Designing an antibody Fv against a 2OG-Fe(II) oxygenase

The surface that this antibody covers on its target, a 2OG-Fe(II) oxygenase, consists mostly of loops rich in glycine and threonine, with a few charged side chains nearby. Every structure and every change in binding described here is a computed prediction rather than a measurement.

Target sequence: MFNWEPGRQGTGYEKLKIWNRWRYFSQFKWDIYLLRYPTGSGIPKHRDPVPKHRHYRLNIYLRNAKAGGVPEHDGAIISNRFFTLFRPDIHEHSVSTVTVGTRYVLSIGLSKLVVE

Starting Fv: VH: DVQLQESGPSLVKPSQTLSLTCSVTGDSVKDFSLSWIRKFPGNRLEYMGYVAFDGETAYNPSLKSRISITRDTSKNQYYLDLNSVTTEDTATYYCANVNLTYWGQGTLVTVSA VL: DIVLTQSPATLSVTPGNSVSLSCRASQSVGDEVHWYQQKSHESPRLLIKYASTLMSGIPSRFRGRGRGTRFRLSINSVETEDFGMYFCQQTEDYPLTFGGGTKLEIK

The predicted pose of the binder on its target:
Amino acid sequence: MFNWEPGRQGTGYEKLKIWNRWRYFSQFKWDIYLLRYPTGSGIPKHRDPVPKHRHYRLNIYLRNAKAGGVPEHDGAIISNRFFTLFRPDIHEHSVSTVTVGTRYVLSIGLSKLVVE
Amino acid sequence: DVQLQESGPSLVKPSQTLSLTCSVTGDSVKDFSLSWIRKFPGNRLEYMGYVAFDGETAYNPSLKSRISITRDTSKNQYYLDLNSVTTEDTATYYCANVNLTYWGQGTLVTVSA
Amino acid sequence: DIVLTQSPATLSVTPGNSVSLSCRASQSVGDEVHWYQQKSHESPRLLIKYASTLMSGIPSRFRGRGRGTRFRLSINSVETEDFGMYFCQQTEDYPLTFGGGTKLEIK
Repeated sequence: MFNWEPGRQGTGYEKLKIWNRWRYFSQFKWDIYLLRYPTGSGIPKHRDPVPKHRHYRLNIYLRNAKAGGVPEHDGAIISNRFFTLFRPDIHEHSVSTVTVGTRYVLSIGLSKLVVE
Repeated sequence: DVQLQESGPSLVKPSQTLSLTCSVTGDSVKDFSLSWIRKFPGNRLEYMGYVAFDGETAYNPSLKSRISITRDTSKNQYYLDLNSVTTEDTATYYCANVNLTYWGQGTLVTVSA
Repeated sequence: DIVLTQSPATLSVTPGNSVSLSCRASQSVGDEVHWYQQKSHESPRLLIKYASTLMSGIPSRFRGRGRGTRFRLSINSVETEDFGMYFCQQTEDYPLTFGGGTKLEIK
């Protein structure tokens, strides 16, 4: 069942969980979200630590806002105008306020269990 | 689980400044982004503007330099100031999140001599 | 400014019948039209986002369609709690604007 849910903060971005059916591998967790950033929304600077896991995120930019909604990352494995692959568990990241239009991102996460 | 509540005077004289407060309570309101909307007699809605989590503001050009939206994040309070009001500013004023999914109850402000 | 024109201004209907409300934009807004209901003495309630996405908790008798400049809100088998004002709103360009509204009333 696909339902749009608010993001963690009252900043207005939304998420739609698409998939999490690859749980039979005990060392790996996968997720797929569609993210939507309406006008006036964004994400404050933050990290997303996952206990006992390394966390990787691939953000694929499906539709940019007409203005604002600029992603920032302290670090990235690969970043270009089409996507960013990064470690949200160790690097701070943010999205500036969308001032015109709506931003859409397909976000694919992998969390790998770290022994020890 | 977010609640919004407008407060302020219900009567303002022409040429004065209309000042309203929106108080935000509930879970996860630290970086809240807030909009002001008004409804005129005759049921016409006007989007007035917002202040976002990062302090970014945007105002309806129809309000030009008369409007100011500010915030006090330590109190989770948001403020609307509308200068030089006329009877045409008589309306019910609402605060809401920028998604317009949570609304306050609204407060009627009458501008009259 | 993008002007949203709603028609009809007033729609009288007997409960159980179906209705369709129109919203026309002065220029293309893609899918960035949203529908609100406002009952007497209540705050507006978001029904539909992005032309066709029904909000959680809204009855399935409500349906939105449209893209570009023409949008419709349909209510199958109107119930007594559905009477009130209906507004469309666009978020394609600033300033954000609302339509003039359609009053749905009992016939």

Binder residues are labelled VH or VL, and numbering runs sequentially along each chain. At the start, VH lies over the target loops around Thr11, Gly40 and Thr97, while VL forms salt bridges with target Glu14, Arg63 and Lys66. Each mutant is built on and compared with the reference, meaning the best design so far.

We begin with VH Ser28Tyr, Phe32Tyr and Val98Phe. VH Ser28 grazes target Arg8, Gln9 and Gly10, VH Phe32 just reaches Gly10, and VH Val98 rests on target Gly40. The predicted verdict is a large loss. The mutant cannot be placed reliably on the target, so there are no new contacts to read. A ring at VH 98 may crowd the target backbone, but we cannot separate the three mutations.

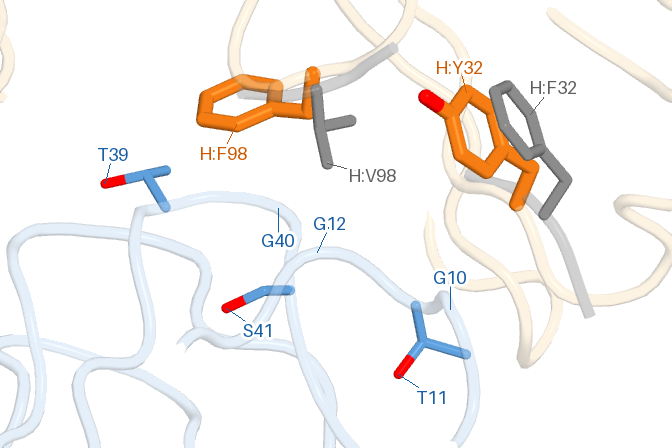
VH Val98Phe and Phe32Tyr near target Gly10 and Gly40, with old side chains in gray, new ones in orange and target residues in blue. Each close-up shows one of several predicted models, with close polar atoms joined by dashes; some don't hold up in repeat predictions, and the text doesn't count them.

The next mutant combines VH Ser33Leu, Tyr50Phe and Phe53Leu. The serine brushes target Gly10, Thr11 and Gly40, the tyrosine lies against Gly40 and Thr97, and the phenylalanine covers Thr11, Gly42, Ile43 and Pro44. When it comes to this trio, predicted binding gets far worse. Again no dependable arrangement emerges, and this mutant alone cannot tell us which mutation is responsible.

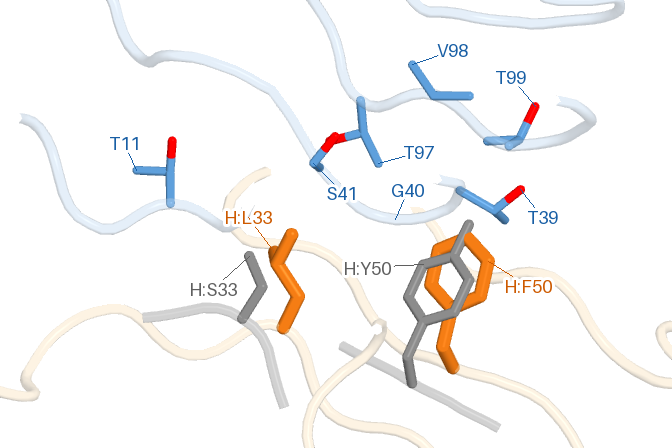
VH Tyr50Phe and Ser33Leu beside target Thr11, Gly40 and Thr97.

VH Phe53Val changes only the CDR-H2 ring that spans target Thr11, Gly42, Ile43 and Pro44. Owing to this mutation, the modelled complex weakens. Valine retains only the contact with Thr11. Its branched shape may be an awkward match for a stretch of loop that accepts a flat ring.

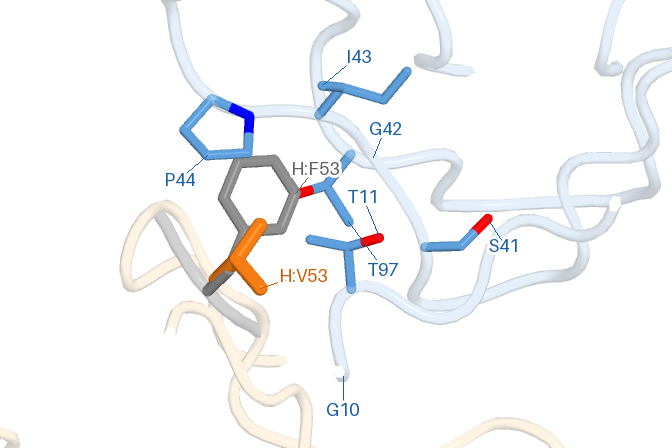
VH Phe53Val facing target Thr11, Gly42, Ile43 and Pro44.

In CDR-L1, VL Glu32 makes a hydrogen bond with target Thr102. VL Glu32Asp yields a binder that is expected to grip the target far less firmly than the reference does. Its position on the target is uncertain. Aspartate keeps the charge but is one methylene shorter, so it may lose the hydrogen bond with nothing in this design to compensate.

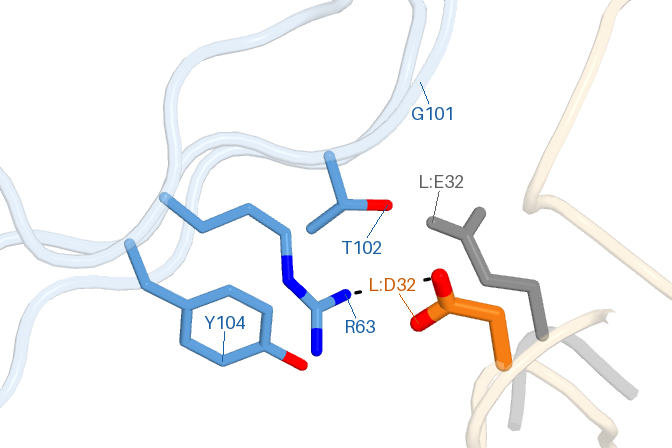
VL Glu32Asp near target Arg63, Thr102 and Tyr104.

Now take VH Phe53Leu alone, replacing the ring over target Thr11 and Gly42 to Pro44. All told, this mutant is predicted to bind much more weakly. No trustworthy complex shows why, though a poorly fitting branched side chain is again plausible. This mutation could by itself account for the loss in the earlier triple mutant that contains it.

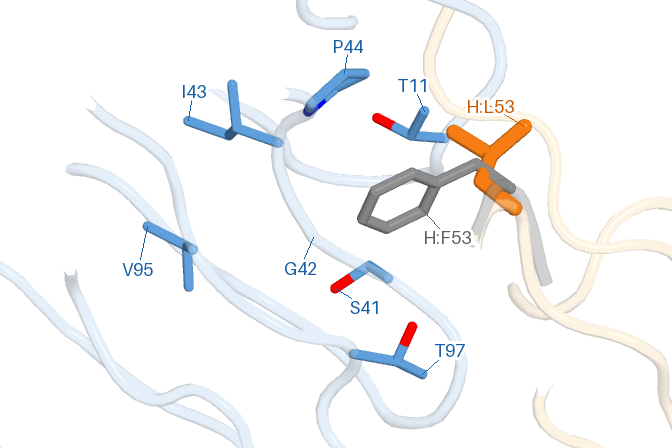
VH Phe53Leu, laid onto the earlier design's pose, with target Thr11, Ile43 and Pro44.

VH Phe32Tyr adds a hydroxyl to a CDR-H1 ring that only skims target Gly10. The computed verdict is neutral. Tyrosine sits more fully against Gly10, and VH Asn99 gains a hydrogen bond to target Glu14. Extra contacts therefore need not bring a predicted gain, and the starting design remains the reference.

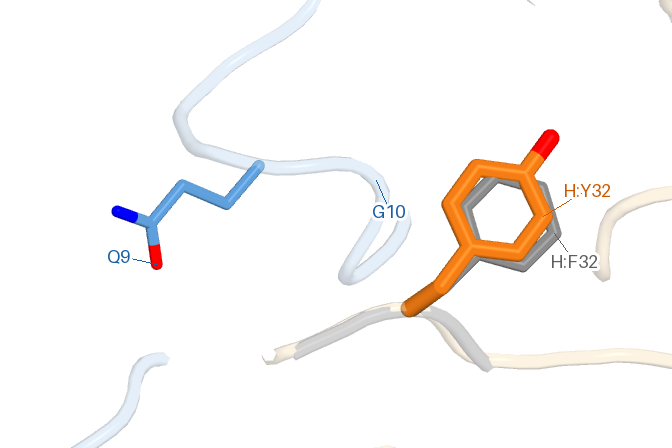
VH Phe32Tyr next to target Gln9 and Gly10.

VH Asp54 hydrogen-bonds to both the backbone and the side chain of target Thr97. With VH Asp54Ser, predicted binding gets worse. Serine keeps the side-chain bond but loses the backbone one, and VH Glu56 no longer leans on Thr97, although VH Asn99 picks up a bond to target Glu14. The carboxylate probably secures this loop better than a lone hydroxyl can.

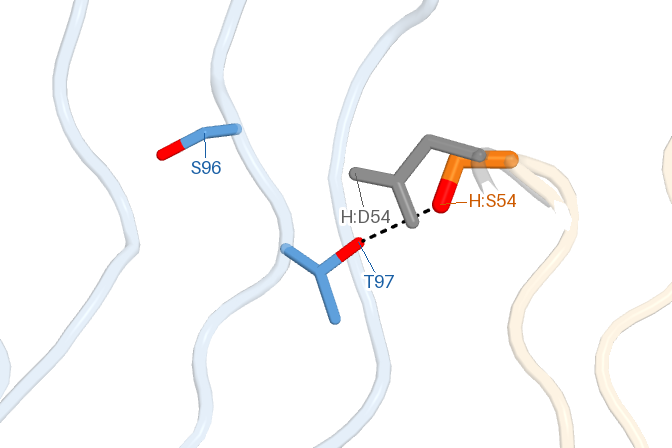
VH Asp54Ser with target Ser96 and Thr97.

VH Tyr50Phe removes the hydroxyl from the ring lying against target Gly40 and Thr97. As a result of this mutation, the modelled complex strengthens, and the mutant becomes the reference. Phenylalanine keeps both contacts, and VH Phe53 now reaches Thr97 too. A likely reason is that burying a hydroxyl costs its bonds with water, and this one has no evident partner on the target to repay that cost.

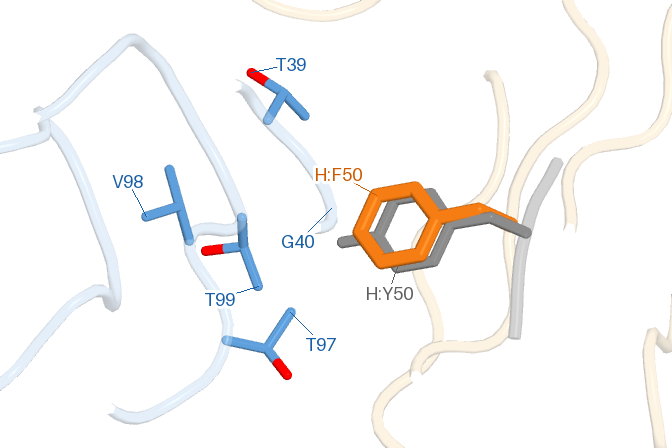
VH Tyr50Phe near target Thr39, Gly40 and Thr97.

In CDR-L3, VL Tyr94 sits against target Thr39 and Val100. VL Tyr94Trp yields a binder predicted to hold the target more firmly than the reference, and it is carried forward. Tryptophan has the same partners, so their identity does not explain the gain. The broader indole may cover their methyl groups more completely.

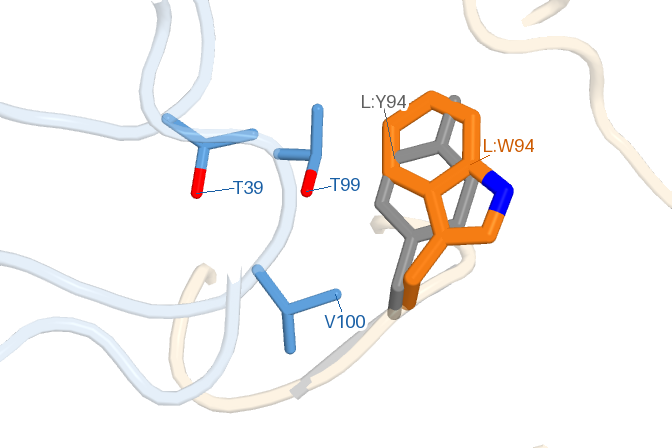
VL Tyr94Trp beside target Thr39, Thr99 and Val100.

VH Phe53Ala removes the ring that now touches target Thr11, Gly42, Ile43, Pro44 and Thr97. On balance, the mutant is predicted to bind about the same, and the reference keeps phenylalanine. Alanine touches only Pro44, but CDR-H1 gains contacts: VH Lys30 meets target Gln9, VH Asp31 meets Thr11, and VH Phe32 forms a backbone-to-backbone hydrogen bond with Gln9. Perhaps a very small residue lets the neighbouring loop compensate where valine and leucine do not. Those two were tested on the starting design, however, so the comparison is imperfect.

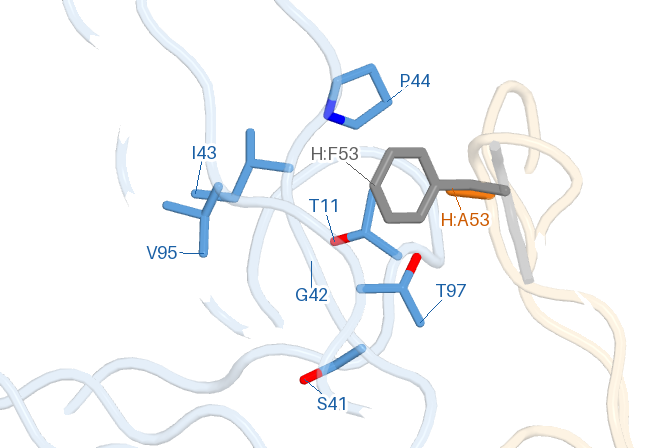
VH Phe53Ala with target Thr11, Gly42, Ile43, Pro44 and Thr97.

Consider VH Asp31Tyr, Ser33Ala and Ala58Lys together. In the reference, the aspartate touches target Pro44, the serine hydrogen-bonds to the backbone of Thr11 and Gly40, and the alanine has no persistent partner. The predicted verdict is a gain, and all three mutations enter the reference. VH Tyr31 spans target Thr11 and Pro44, VH Lys58 lies along Thr99, and VH Ala33 only grazes the serine's former partners. Meanwhile VH Glu56 loses target Thr99, and VL Leu96 loses Thr39. The new packing may outweigh the lost interactions, but no single mutation can take the credit.

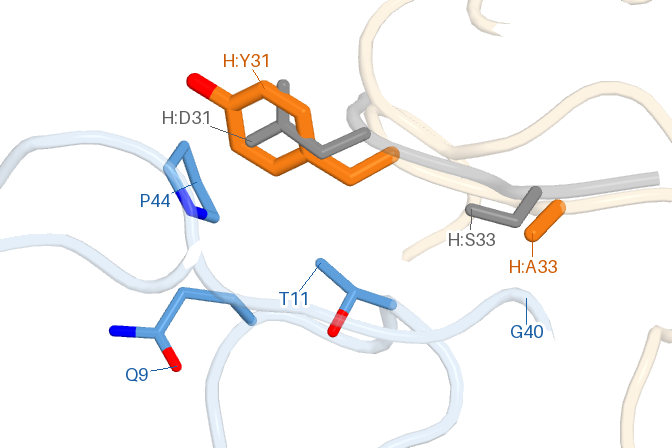
VH Asp31Tyr and Ser33Ala near target Thr11, Gly40 and Pro44.

VH Ala33Asn, Phe50His and Val98His all surround target Gly40. The alanine lightly touches it and Thr11, the phenylalanine presses on it and Thr97, and the valine rests against it. For this combination, predicted binding gets far worse. No reliable binding geometry results. Glycine offers no side chain to pair with, so these polar groups may be crowded or left without partners.

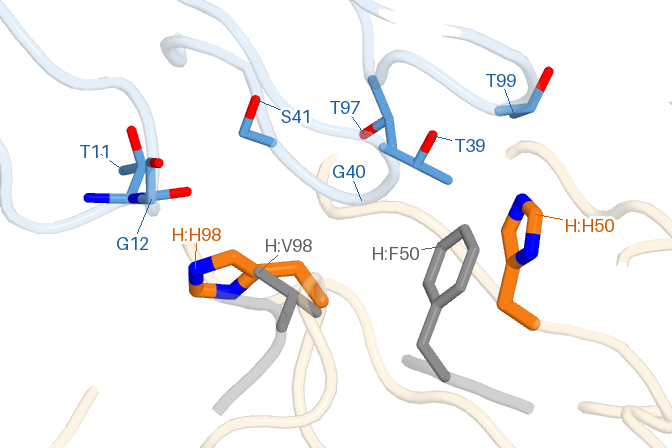
VH Val98His and Phe50His around target Gly12, Gly40 and Thr97.

VH Asn99His comes with VL Asp93Leu and Trp94Met. The asparagine contacts target Gly12 and bonds to its backbone, the aspartate forms a salt bridge with Lys66, and the tryptophan covers Thr39 and Val100. Owing to these mutations, the modelled complex weakens greatly. Histidine keeps the Gly12 interactions and adds target Pro38, but leucine touches Lys66 without pairing its charge, and methionine only brushes Thr99 and Val100. VH Lys58 also loses Thr99, while VL Glu32 and Tyr50 gain hydrogen bonds to target Thr102. The missing salt bridge and aromatic cover are plausible causes, though neither is isolated.

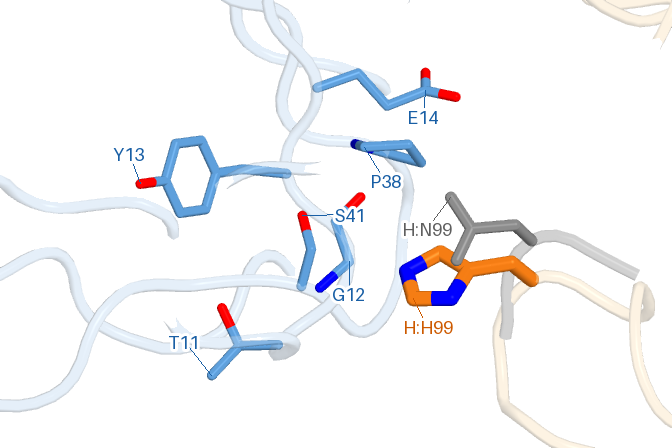
VH Asn99His beside target Gly12, Glu14 and Pro38.

VL Glu32Asp, Glu92Asp and Trp94Phe each shrink a side chain. VL Glu32 now pairs with target Arg63 and bonds to Thr102, VL Glu92 pairs with Lys66, and VL Trp94 lies on Thr39 and Val100. The set yields a binder expected to grip about as firmly as the reference, and it is not kept. Both aspartates retain their salt bridges, with VL Asp32 losing Thr102 and VL Asp92 adding a backbone hydrogen bond with Lys66, whose bridge to VL Asp93 disappears. VL Phe94 touches only Val100, but VH Phe50 and VL Leu96 take up Thr39, and VH Phe50 also reaches Thr99. The Arg63 bridge or the accompanying mutations may explain why VL Glu32Asp is tolerated here, despite its large cost in the starting design.

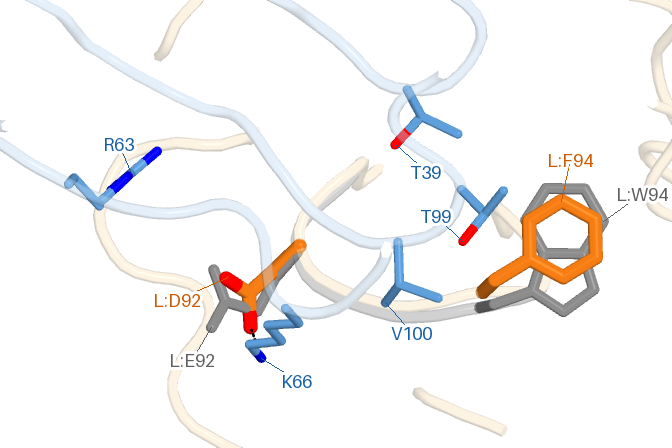
VL Glu92Asp and Trp94Phe with target Thr39, Lys66 and Val100.

VH Tyr31Thr, Lys58Trp and Val98Gln replace the tyrosine on target Thr11 and Pro44, the lysine on Thr99 and the valine on Gly40. All told, the mutant is computed to bind far more weakly. Threonine keeps only Thr11, tryptophan still meets Thr99, and glutamine touches both Gly40 and Gly12. VH Asn99 loses its hold on target Gly12 and VH Glu56 leaves Thr97, although VL gains contacts with Gly101 and Thr102. The longer glutamine may displace its neighbour, but the other mutations could also contribute.

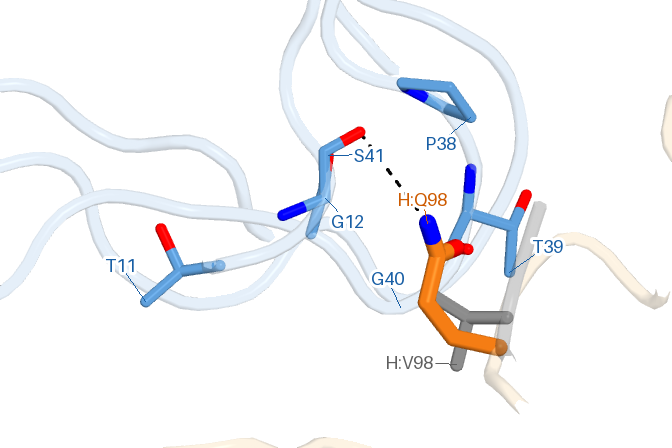
VH Val98Gln near target Gly12, Pro38 and Gly40.

VH Phe50Tyr restores the hydroxyl on the ring that meets target Gly40 and Thr97. The predicted verdict is a loss, so phenylalanine stays. Tyrosine touches the same residues, which again suggests a cost for burying an unpaired hydroxyl. The preference thus holds in two different backgrounds.

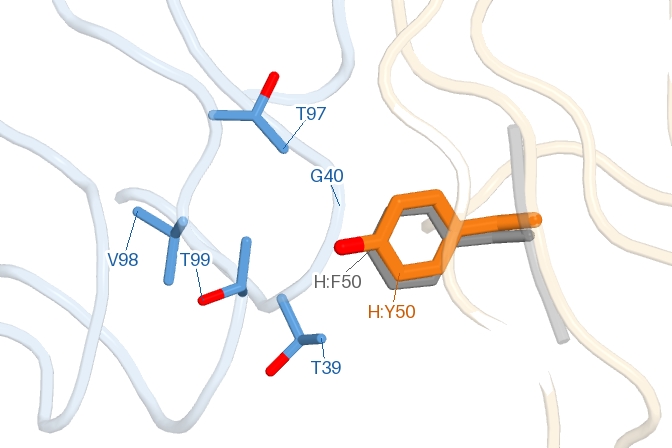
VH Phe50Tyr beside target Gly40, Thr97 and Thr99.

The best design overall carries VH Asp31Tyr, Ser33Ala, Tyr50Phe and Ala58Lys together with VL Tyr94Trp. It is predicted to bind far better than the starting design, and its interface is modelled with confidence.

Final Fv: VH: DVQLQESGPSLVKPSQTLSLTCSVTGDSVKYFALSWIRKFPGNRLEYMGFVAFDGETKYNPSLKSRISITRDTSKNQYYLDLNSVTTEDTATYYCANVNLTYWGQGTLVTVSA VL: DIVLTQSPATLSVTPGNSVSLSCRASQSVGDEVHWYQQKSHESPRLLIKYASTLMSGIPSRFRGRGRGTRFRLSINSVETEDFGMYFCQQTEDWPLTFGGGTKLEIK

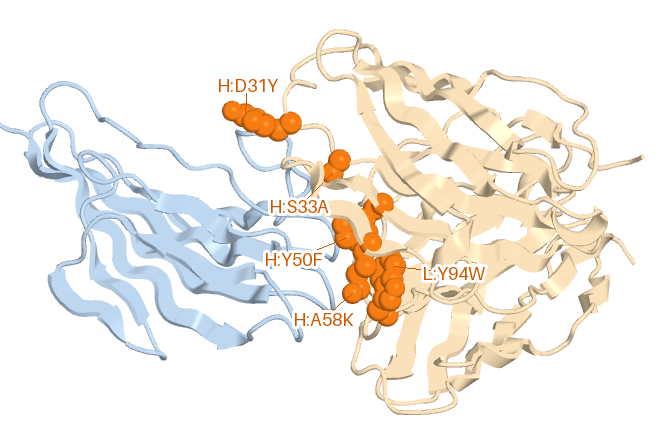
The whole final complex, with the target in pale blue, the binder in pale orange and the side chains that differ from the start as orange spheres.

For this target, the predictions favor aromatic cover over the loops: phenylalanine at VH 50 on target Gly40 and Thr97, and tryptophan at VL 94 on Thr39 and Val100. VH Tyr31, Ala33 and Lys58 are favored as a set. VH 53 accepts phenylalanine or, in the one background tested, alanine, and compact VH Val98 remains against target Gly40.

Around this packing, the favored design places polar groups where they have partners. VH Asp54 bonds to target Thr97 and VH Asn99 to the Gly12 backbone. Acidic residues at VL 32, 92 and 93 meet target Arg63 and Lys66, and VL Lys49 meets Glu14.

The predictions argue against tyrosine at VH 50, valine or leucine at VH 53, serine at VH 54, and shortening VL Glu32 on its own. Less certainly, since the evidence comes from combined mutations, they disfavor larger side chains at VH 98, polar groups crowded around target Gly40, and stripping CDR-L3 of its charge at VL 93 and its ring at VL 94.